User: The target is a DUF403 domain-containing protein from Coriobacteriia.

Target sequence: MGTLSLNRIDHLLWLGRYLERAFTTQRFILTAYDRVADRALDDIDGDWKGQLVDLGFNCETETPLEFFQRCLFNRDNPSSVARSMDAAYDNAIACRDALGTESLGYIQMAVNALEASSASDSPLLDLQLVQDNIMAFKGCIDDFVVDDAARCLVKCGMTVERIDLCARLRYRLDGIPHEVDRLASRLDRTGASYSRQAVKELAAQTFDPAFPQNVDDKGLERMIACANGIFA

Starting nanobody, numbered sequentially: QVQLQESGGGLVQAGGSLRLSCAASGTTGSIGFMGWYRQAPGKEREFVATISLGGRTSYADSVKGRFTISRDNAKNTVYLQMNSLKPEDTAVYYCAVSRPPRPEFAYWGQGTQVTVSS

Computed backbone of the complex, before any changes:
């Protein structure tokens, strides 16, 4: 059993958060791209552009494909998928002792796959390998990370980010009650201090039988605040 | 609290070279992303280059092939090697760093002037 420092707790949580940010942002973009591809190239329909702008992407005069590629690959934007993957890798390096070589290798391979995709003639088609390596990392920490607290911190980080990001994107909201239940079951195993009040408020909002049909912008803002307040 | 000190700026003729350095101090914590931005008179601050802790770099198109970013993690120092300088590279150059776990540039230097004469 190991003693976790505050820096190590933060690195493991944000490793999980940045992996999930990269994963979910990619899935959202691919879904949006499929909708655009089903219509004319100039058909900019739906709220996906505004949703990505709300995450910190600038909407310039460009085609939808060009915009998606900037959201994926432009490392000078801290919100991009590429910057999120680099941030995940940097946090993982800080916790190499807890994660081990095999786990870190999958994150490295995900970053490498994203770099290869950015140079590809068909970059959006090549993104599946990035997602595969993130999923392999998740399986790898189950098999090879003996430190239960470290494993749970990474997974809680992933779940917190999924809740936050899905609320901001209004994306896959119907799965949030399951994510909150999963989060609650893991928190005591992290060994970290957390806000029980934030968890209680999040649960009360998302376990309402009318959720997500009853949620408005203020409700989404409260979900985001609660999720970010758990490990304050 | 992270403190940043740029050095290496100055006046140089077009076609010349300069090497900027930026040392981060004032903390025992890790330094994450490091980068360089620049601001010419009357213009907005613009991205020049960034480097992750793992060594992955990105460059603005206007400097690609001429500028090289690097870092020395033991010294918490980032460098910008600027070759084939042009008058349009004239600007105040700022270094920026993030601290894990966050990738956002939260700490900025005071800037160093680079002037490229024709």
């Amino acid at each position: 059993m190991g003693t976790l420092s505050l820096n190590r707790i933060d690195h493991l949580l944000w490793l999980g958060r940045y992996l999930e940010r990269a994963f979910t942002t990619q899935r959202f973009i691919l879904t949006a791209y499929d909708r655009v591809a089903d219509r004319a190239l100039d058909d900019i329909d739906g709220d996906w552009k505004g949703q990505l702008v709300d995450l910190g992407f600038n909407c310039e005069t460009e085609t939808p494909l060009e915009f998606f590629q900037r959201c994926l690959f432009n490392r000078d934007n801290p919100s991009s998928v590429a910057r999120s993957m680099d941030a995940a890798y940097d946090n993982a390096i800080a916790c190499r002792d807890a994660l081990g070589t095999e786990s870190l290798g999958y994150i490295q391979m995900a970053v490498n796959a994203l770099e290869a995709s950015s140079a590809s003639d068909s970059p959006l088609l090549d993104l599946q390998l990035v997602q595969d390596n993130i999923m392999a990392f998740k399986g790898c920490i189950d098999d090879f990370v003996v430190d239960d607290a470290a494993r749970c911190l990474v997974k809680c980080g992933m779940t917190v980010e999924r809740i936050d990001l899905c609320a901001r994107l209004r994306y896959r909201l119907d799965g949030i009650p399951h994510e909150v239940d999963r989060l609650a079951s893991r928190l005591d195993r992290t060994g970290a201090s957390y806000s029980r009040q934030a968890v209680k408020e999040l649960a009360a909002q998302t376990f309402d039988p009318a959720f997500p049909q009853n949620v408005d912008d203020k409700g989404l803002e409260r979900m985001i605040a609660c999720a970010n307040g758990i490990f304050a | 609290q992270v403190q940043l000190q740029e050095s290496g700026g100055g006046l140089v003729q077009a076609g010349g070279s300069l090497r900027l350095s930026c040392a981060a101090s004032g903390t025992t914590g890790s330094i994450g992303f490091m980068g360089w931005y620049r601001q010419a008179p009357g213009k907005e601050r613009e991205f020049v280059a960034t480097i992750s802790l793992g060594g992955r770099t990105s460059y603005a198109d206007s400097v690609k092939g001429r500028f090289t970013i690097s870092r020395d993690n033991a010294k918490n120092t980032v460098y910008l090697q600027m070759n084939s300088l042009k008058p349009e590279d004239t600007a105040v150059y700022y270094c920026a760093v993030s601290r894990p776990p966050r990738p956002e540039f939260a700490y900025w230097g005071q800037g160093t002037q680079v002037t490229v004469s024709s």

Expert: All structures and binding changes here come from computational predictions, not measurements.

User: Hypothetically, would S52F in the binder's CDR2 make binding worse or better?

Expert: Far worse, by prediction. S52 rests against the target's D86, whereas with phenylalanine the binder cannot be placed reliably. The ring may be too bulky here, though there are no contacts to confirm that.

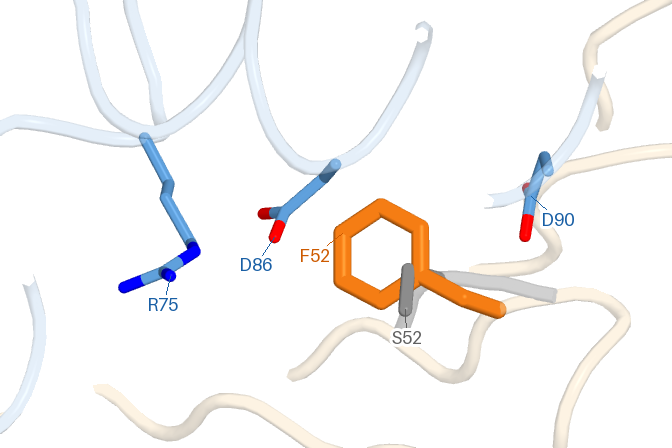
S52F near target R75, D86 and D90, with the old side chain gray, the new one orange and target residues blue. These views use one predicted model apiece and draw its polar contacts as dashes; the text follows the consensus of the predictions, so the two can differ.

User: Would F33E in CDR1 be worth keeping?

Expert: No, predicted binding declines. F33 lies against target R83, D86 and A87. Glutamate forms a salt bridge with R83 but sits near the negative D86. The binder shifts and CDR2 loses contacts with target D86 and D90, possibly through that repulsion.

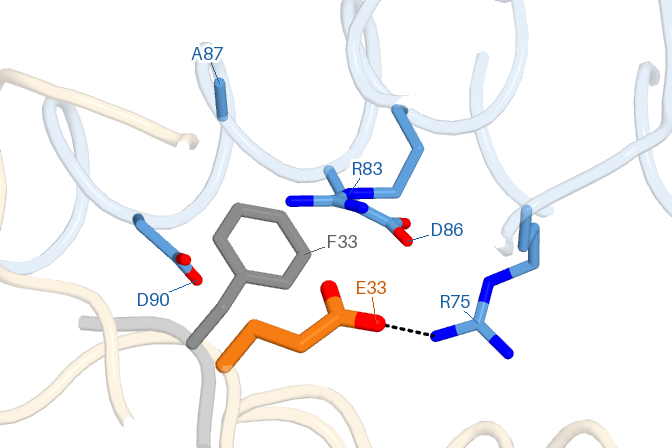
F33E with target R75, R83, D86, A87 and D90.

User: Does the CDR3 variant R102K bind more tightly than the incumbent, still the starting design?

Expert: No, about as tightly in the model. Either side chain leans on target W14, suggesting that both long, positive residues suit the tryptophan. Binder S52 loses touch with target D86, and the incumbent stays.

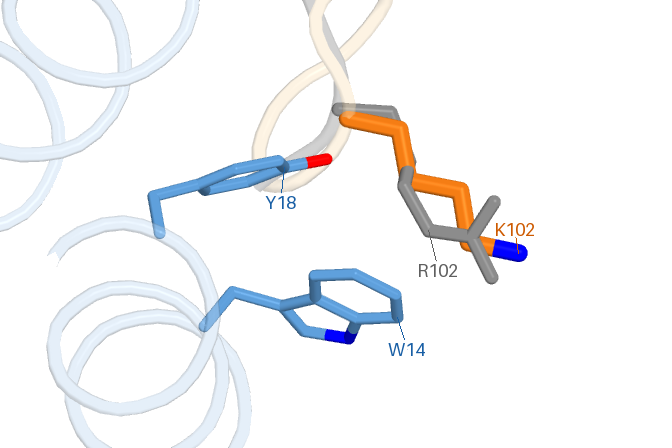
R102K beside target W14 and Y18.

User: Could P101R in CDR3 give a tighter hold?

Expert: No, a far looser hold is predicted. P101 touches target W14 and makes a backbone hydrogen bond to target N91. Arginine yields no dependable bound arrangement, perhaps because it is too long for the site.

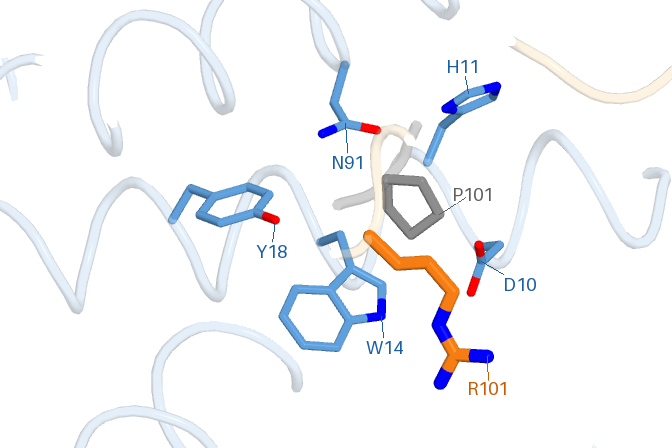
P101R among target D10, H11, W14, Y18 and N91.

User: Would S30I in CDR1 weaken binding or strengthen it?

Expert: It greatly strengthens predicted binding and becomes the incumbent. S30 has no consistent partner, while isoleucine reaches target I93 and A94. Covering that nonpolar patch plausibly outweighs the losses: backbone hydrogen bonds from binder L53 and G54 to target D90, and binder E104's contact with target P78.

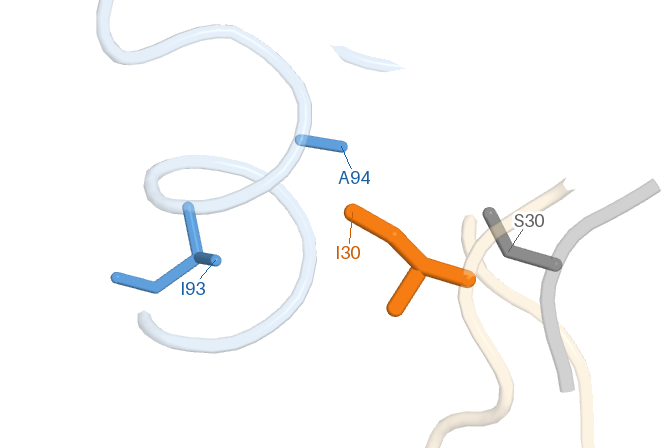
S30I beside target I93 and A94.

User: If F33L were adopted, would it be worth keeping?

Expert: No, computed binding falls sharply. Leucine still meets target R83 but gives up D86 and A87. Its shape may fit this helix less well than the flat ring does, though the lost contacts need not be the cause.

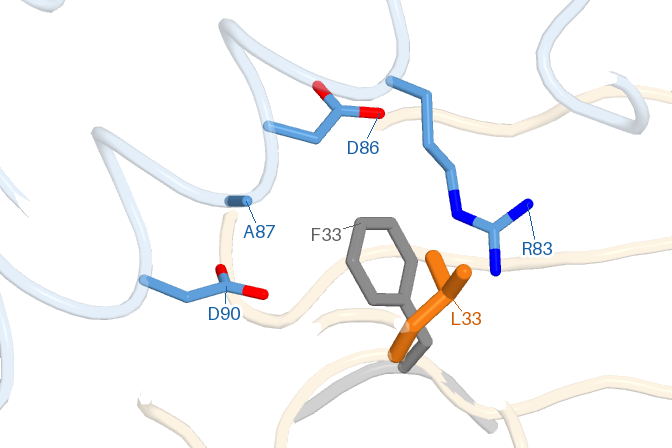
F33L with target R83, D86, A87 and D90.

User: Does the CDR2 variant S58G bind more tightly than the incumbent?

Expert: Yes, more tightly by prediction, so it is carried forward. Serine grazes target R75 and D76, and glycine only R75. Binder P101 gains contact with target H11, while binder P103 loses its backbone hydrogen bond to target R83. These changes do not clearly explain the gain.

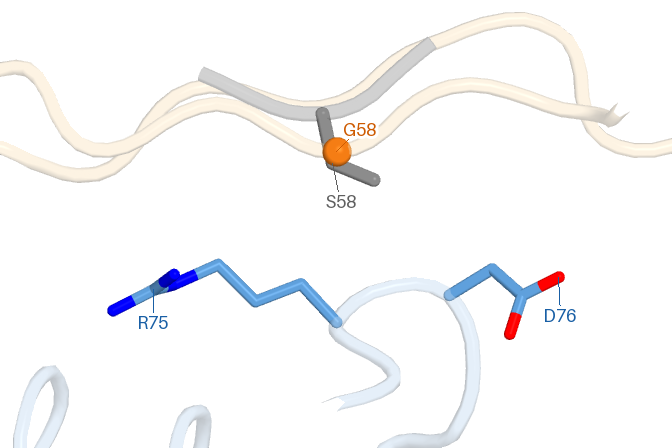
S58G near target R75 and D76.

User: Could P103G in CDR3 tighten the hold?

Expert: Yes, the modelled hold is tighter, and the substitution is kept. Proline sits against target Y18 and A87, whereas glycine hydrogen-bonds through its backbone to target Y18 and R83. A more flexible backbone may allow these bonds, apparently offsetting the separation of binder I30 and L53 from target I93.

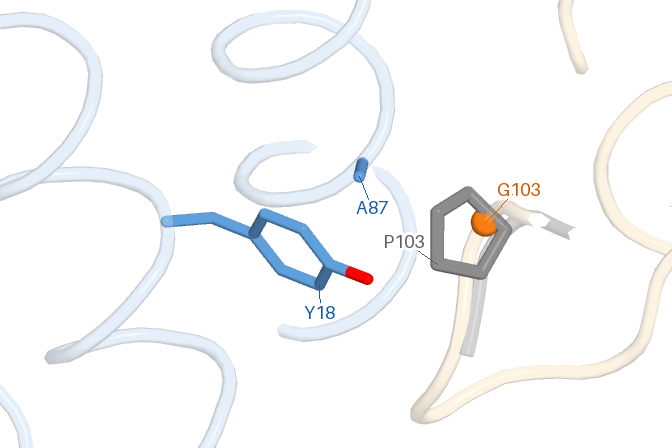
P103G beside target Y18 and A87.

User: Would L53F in CDR2 make binding worse or better?

Expert: Neither, according to the prediction, so L53 stays. Leucine contacts target D90, and phenylalanine meets target I93 instead, which looks like an even trade.

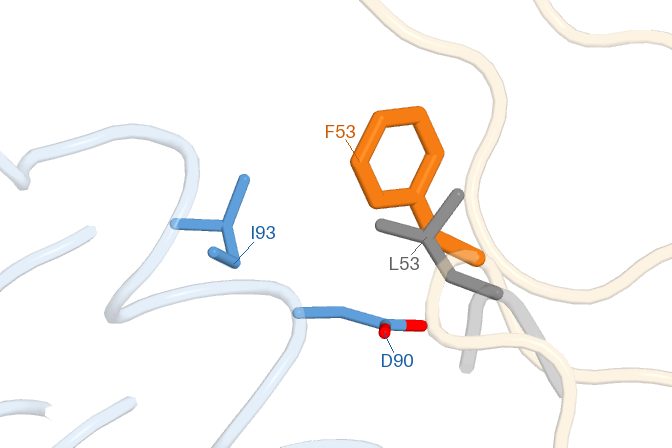
L53F near target D90 and I93.

User: Would P101A be worth adopting?

Expert: Yes, predicted binding improves, and it joins the incumbent. Alanine keeps proline's contacts with target D10, H11 and W14 and the backbone hydrogen bond to target N91. Binder E104 gains a hydrogen bond to target Y18, perhaps because removing the proline ring lets the loop settle.

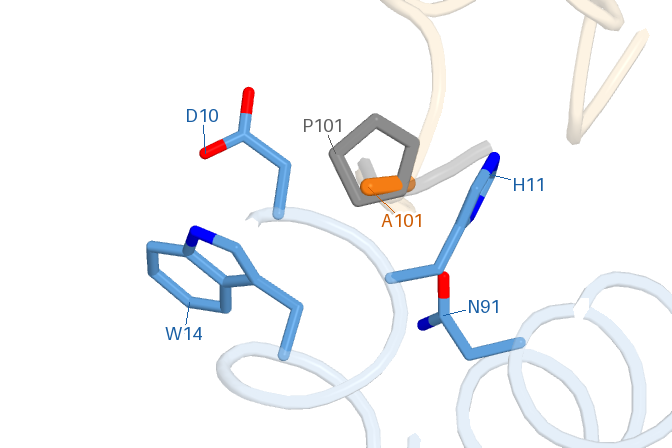
P101A among target D10, H11, W14 and N91.

User: Does the A101D variant bind more tightly than the incumbent?

Expert: No, it is expected to bind about as tightly, so alanine remains. Aspartate preserves alanine's contacts but brings negative charge near target D10, while binder R99 gains a salt bridge to that same residue. The two effects may cancel.

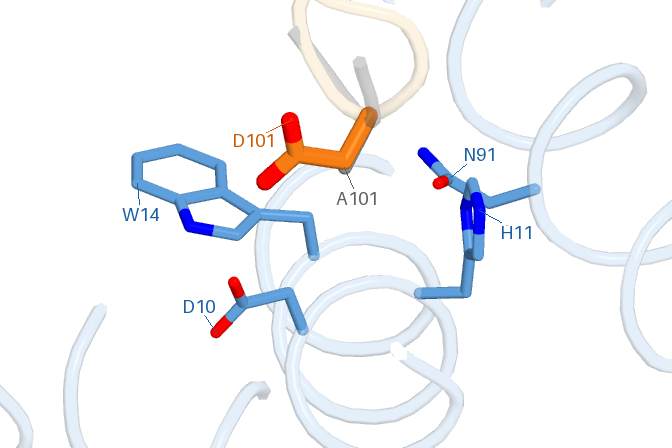
A101D among target D10, H11, W14 and N91.

User: Could T50K in CDR2 give a firmer hold?

Expert: No, the computed hold is far looser. Threonine touches target R75. Lysine also reaches target R83, and binder R56 gains a salt bridge to target D86. Placing a positive charge beside two arginines probably costs more than those contacts return.

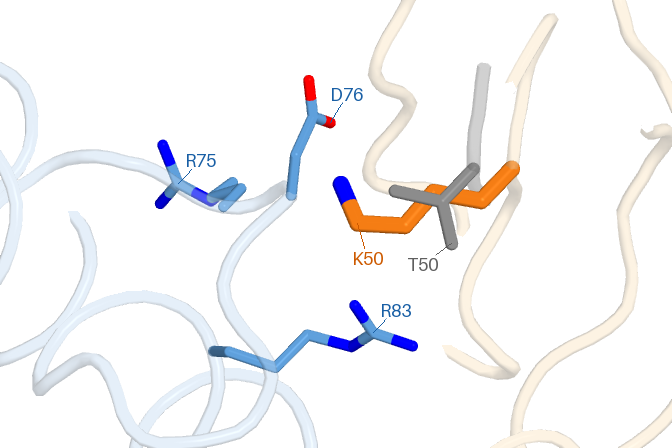
T50K with target R75, D76 and R83.

User: Hypothetically, would S52D hurt binding or help it?

Expert: It hurts predicted binding. Serine just brushes target D86 and D90, while aspartate presses against D90 and puts like charge near both, so repulsion is the likely cause. Binder R56 gains a salt bridge with target D86 but leaves target V111.

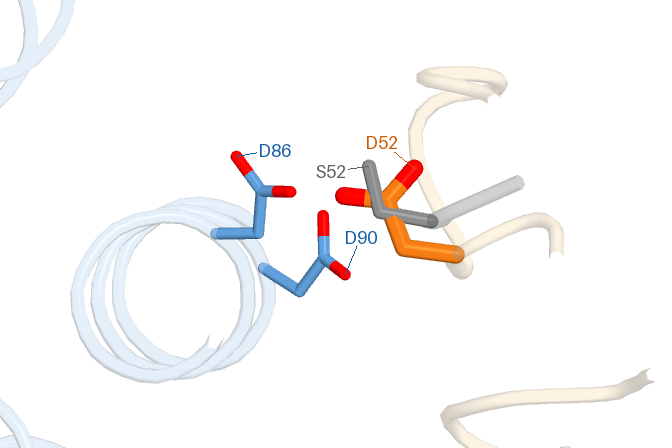
S52D near target D86 and D90.

User: If F33V were adopted, would it earn its place?

Expert: Not especially; modelled binding hardly changes, and F33 stays. Valine trades the ring's contacts for a light touch on target R83. Binder S52 now meets target D86, and binder E104 forms a salt bridge with target R21. These gains may compensate, as leucine, tried on an earlier incumbent, brings neither.

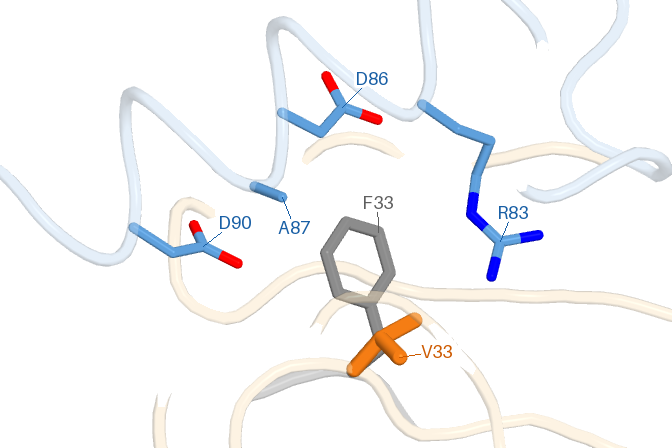
F33V with target R83, D86, A87 and D90.

User: Does the F33Y variant bind more tightly than the incumbent?

Expert: No, less tightly in the prediction. Tyrosine keeps target R83 and D86 and hydrogen-bonds to D86, which binder S52 now also touches, but it loses target A87. Accommodating the hydroxyl may pull the ring from a better position.

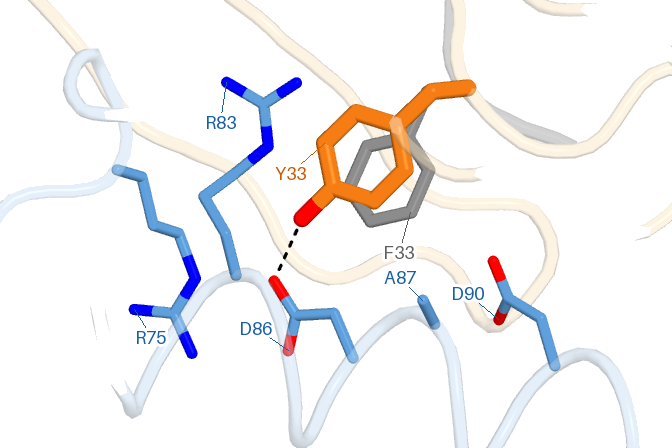
F33Y with target R75, R83, D86, A87 and D90.

User: Could L53P give the binder a tighter hold?

Expert: No, a looser one is expected. In this incumbent, L53 both touches target D90 and hydrogen-bonds to it through the backbone. Proline keeps only the touch, probably because it has no amide hydrogen. Binder A101 also loses target W14, and new salt bridges from binder R56 and E104 to target D86 and R21, respectively, apparently fail to compensate.

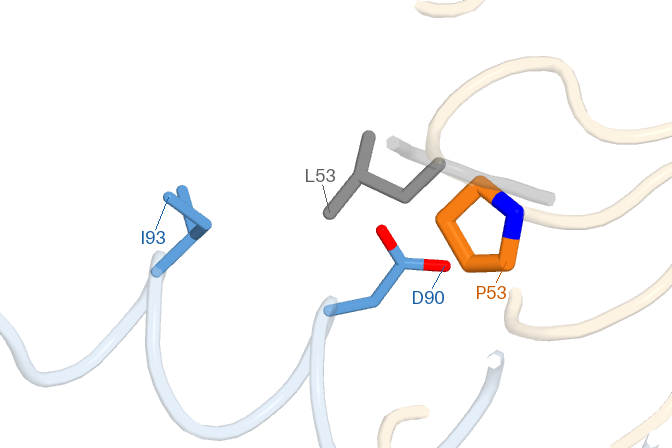
L53P near target D90 and I93.

User: Which design comes out best overall?

Expert: The one carrying S30I, S58G, P101A and P103G. It is predicted to bind far better than the start, with a confidently modelled interface.

Final sequence: QVQLQESGGGLVQAGGSLRLSCAASGTTGIIGFMGWYRQAPGKEREFVATISLGGRTGYADSVKGRFTISRDNAKNTVYLQMNSLKPEDTAVYYCAVSRPARGEFAYWGQGTQVTVSS

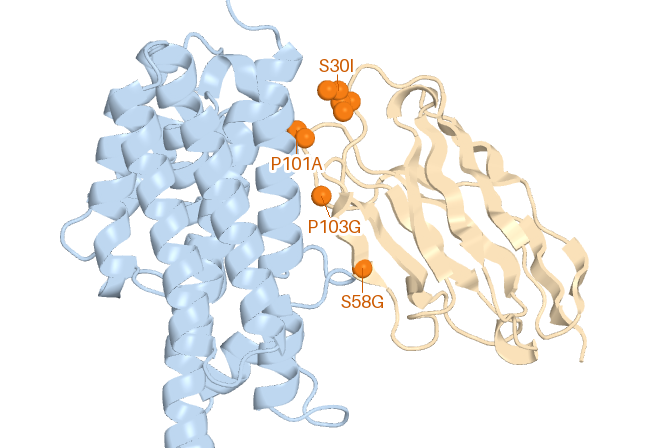
The final complex, with the target pale blue, the binder pale orange and side chains that differ from the start as orange spheres.

User: What does this target want from a binder?

Expert: In CDR3, the predictions favor small residues over the prolines. Alanine or aspartate at 101 fits against target D10, H11 and W14, and glycine at 103 offers backbone bonds to target Y18 and R83. Arginine or lysine serves at 102, against target W14.

In CDR1, they favor nonpolar isoleucine at 30, although its contacts do not persist in the final model. Phenylalanine at 33 covers target R83, D86 and A87, and only valine matches it among the replacements tried. In CDR2, they favor small, neutral residues at 50 and 52, glycine at 58, and leucine or phenylalanine at 53, near target D90 and I93.

The predictions disfavor binder lysine at 50 beside the target's arginines, aspartate or phenylalanine at 52 beside its aspartates, proline at 53, arginine at 101, and glutamate, leucine or tyrosine at 33. A new salt bridge or hydrogen bond alone does not ensure better predicted binding.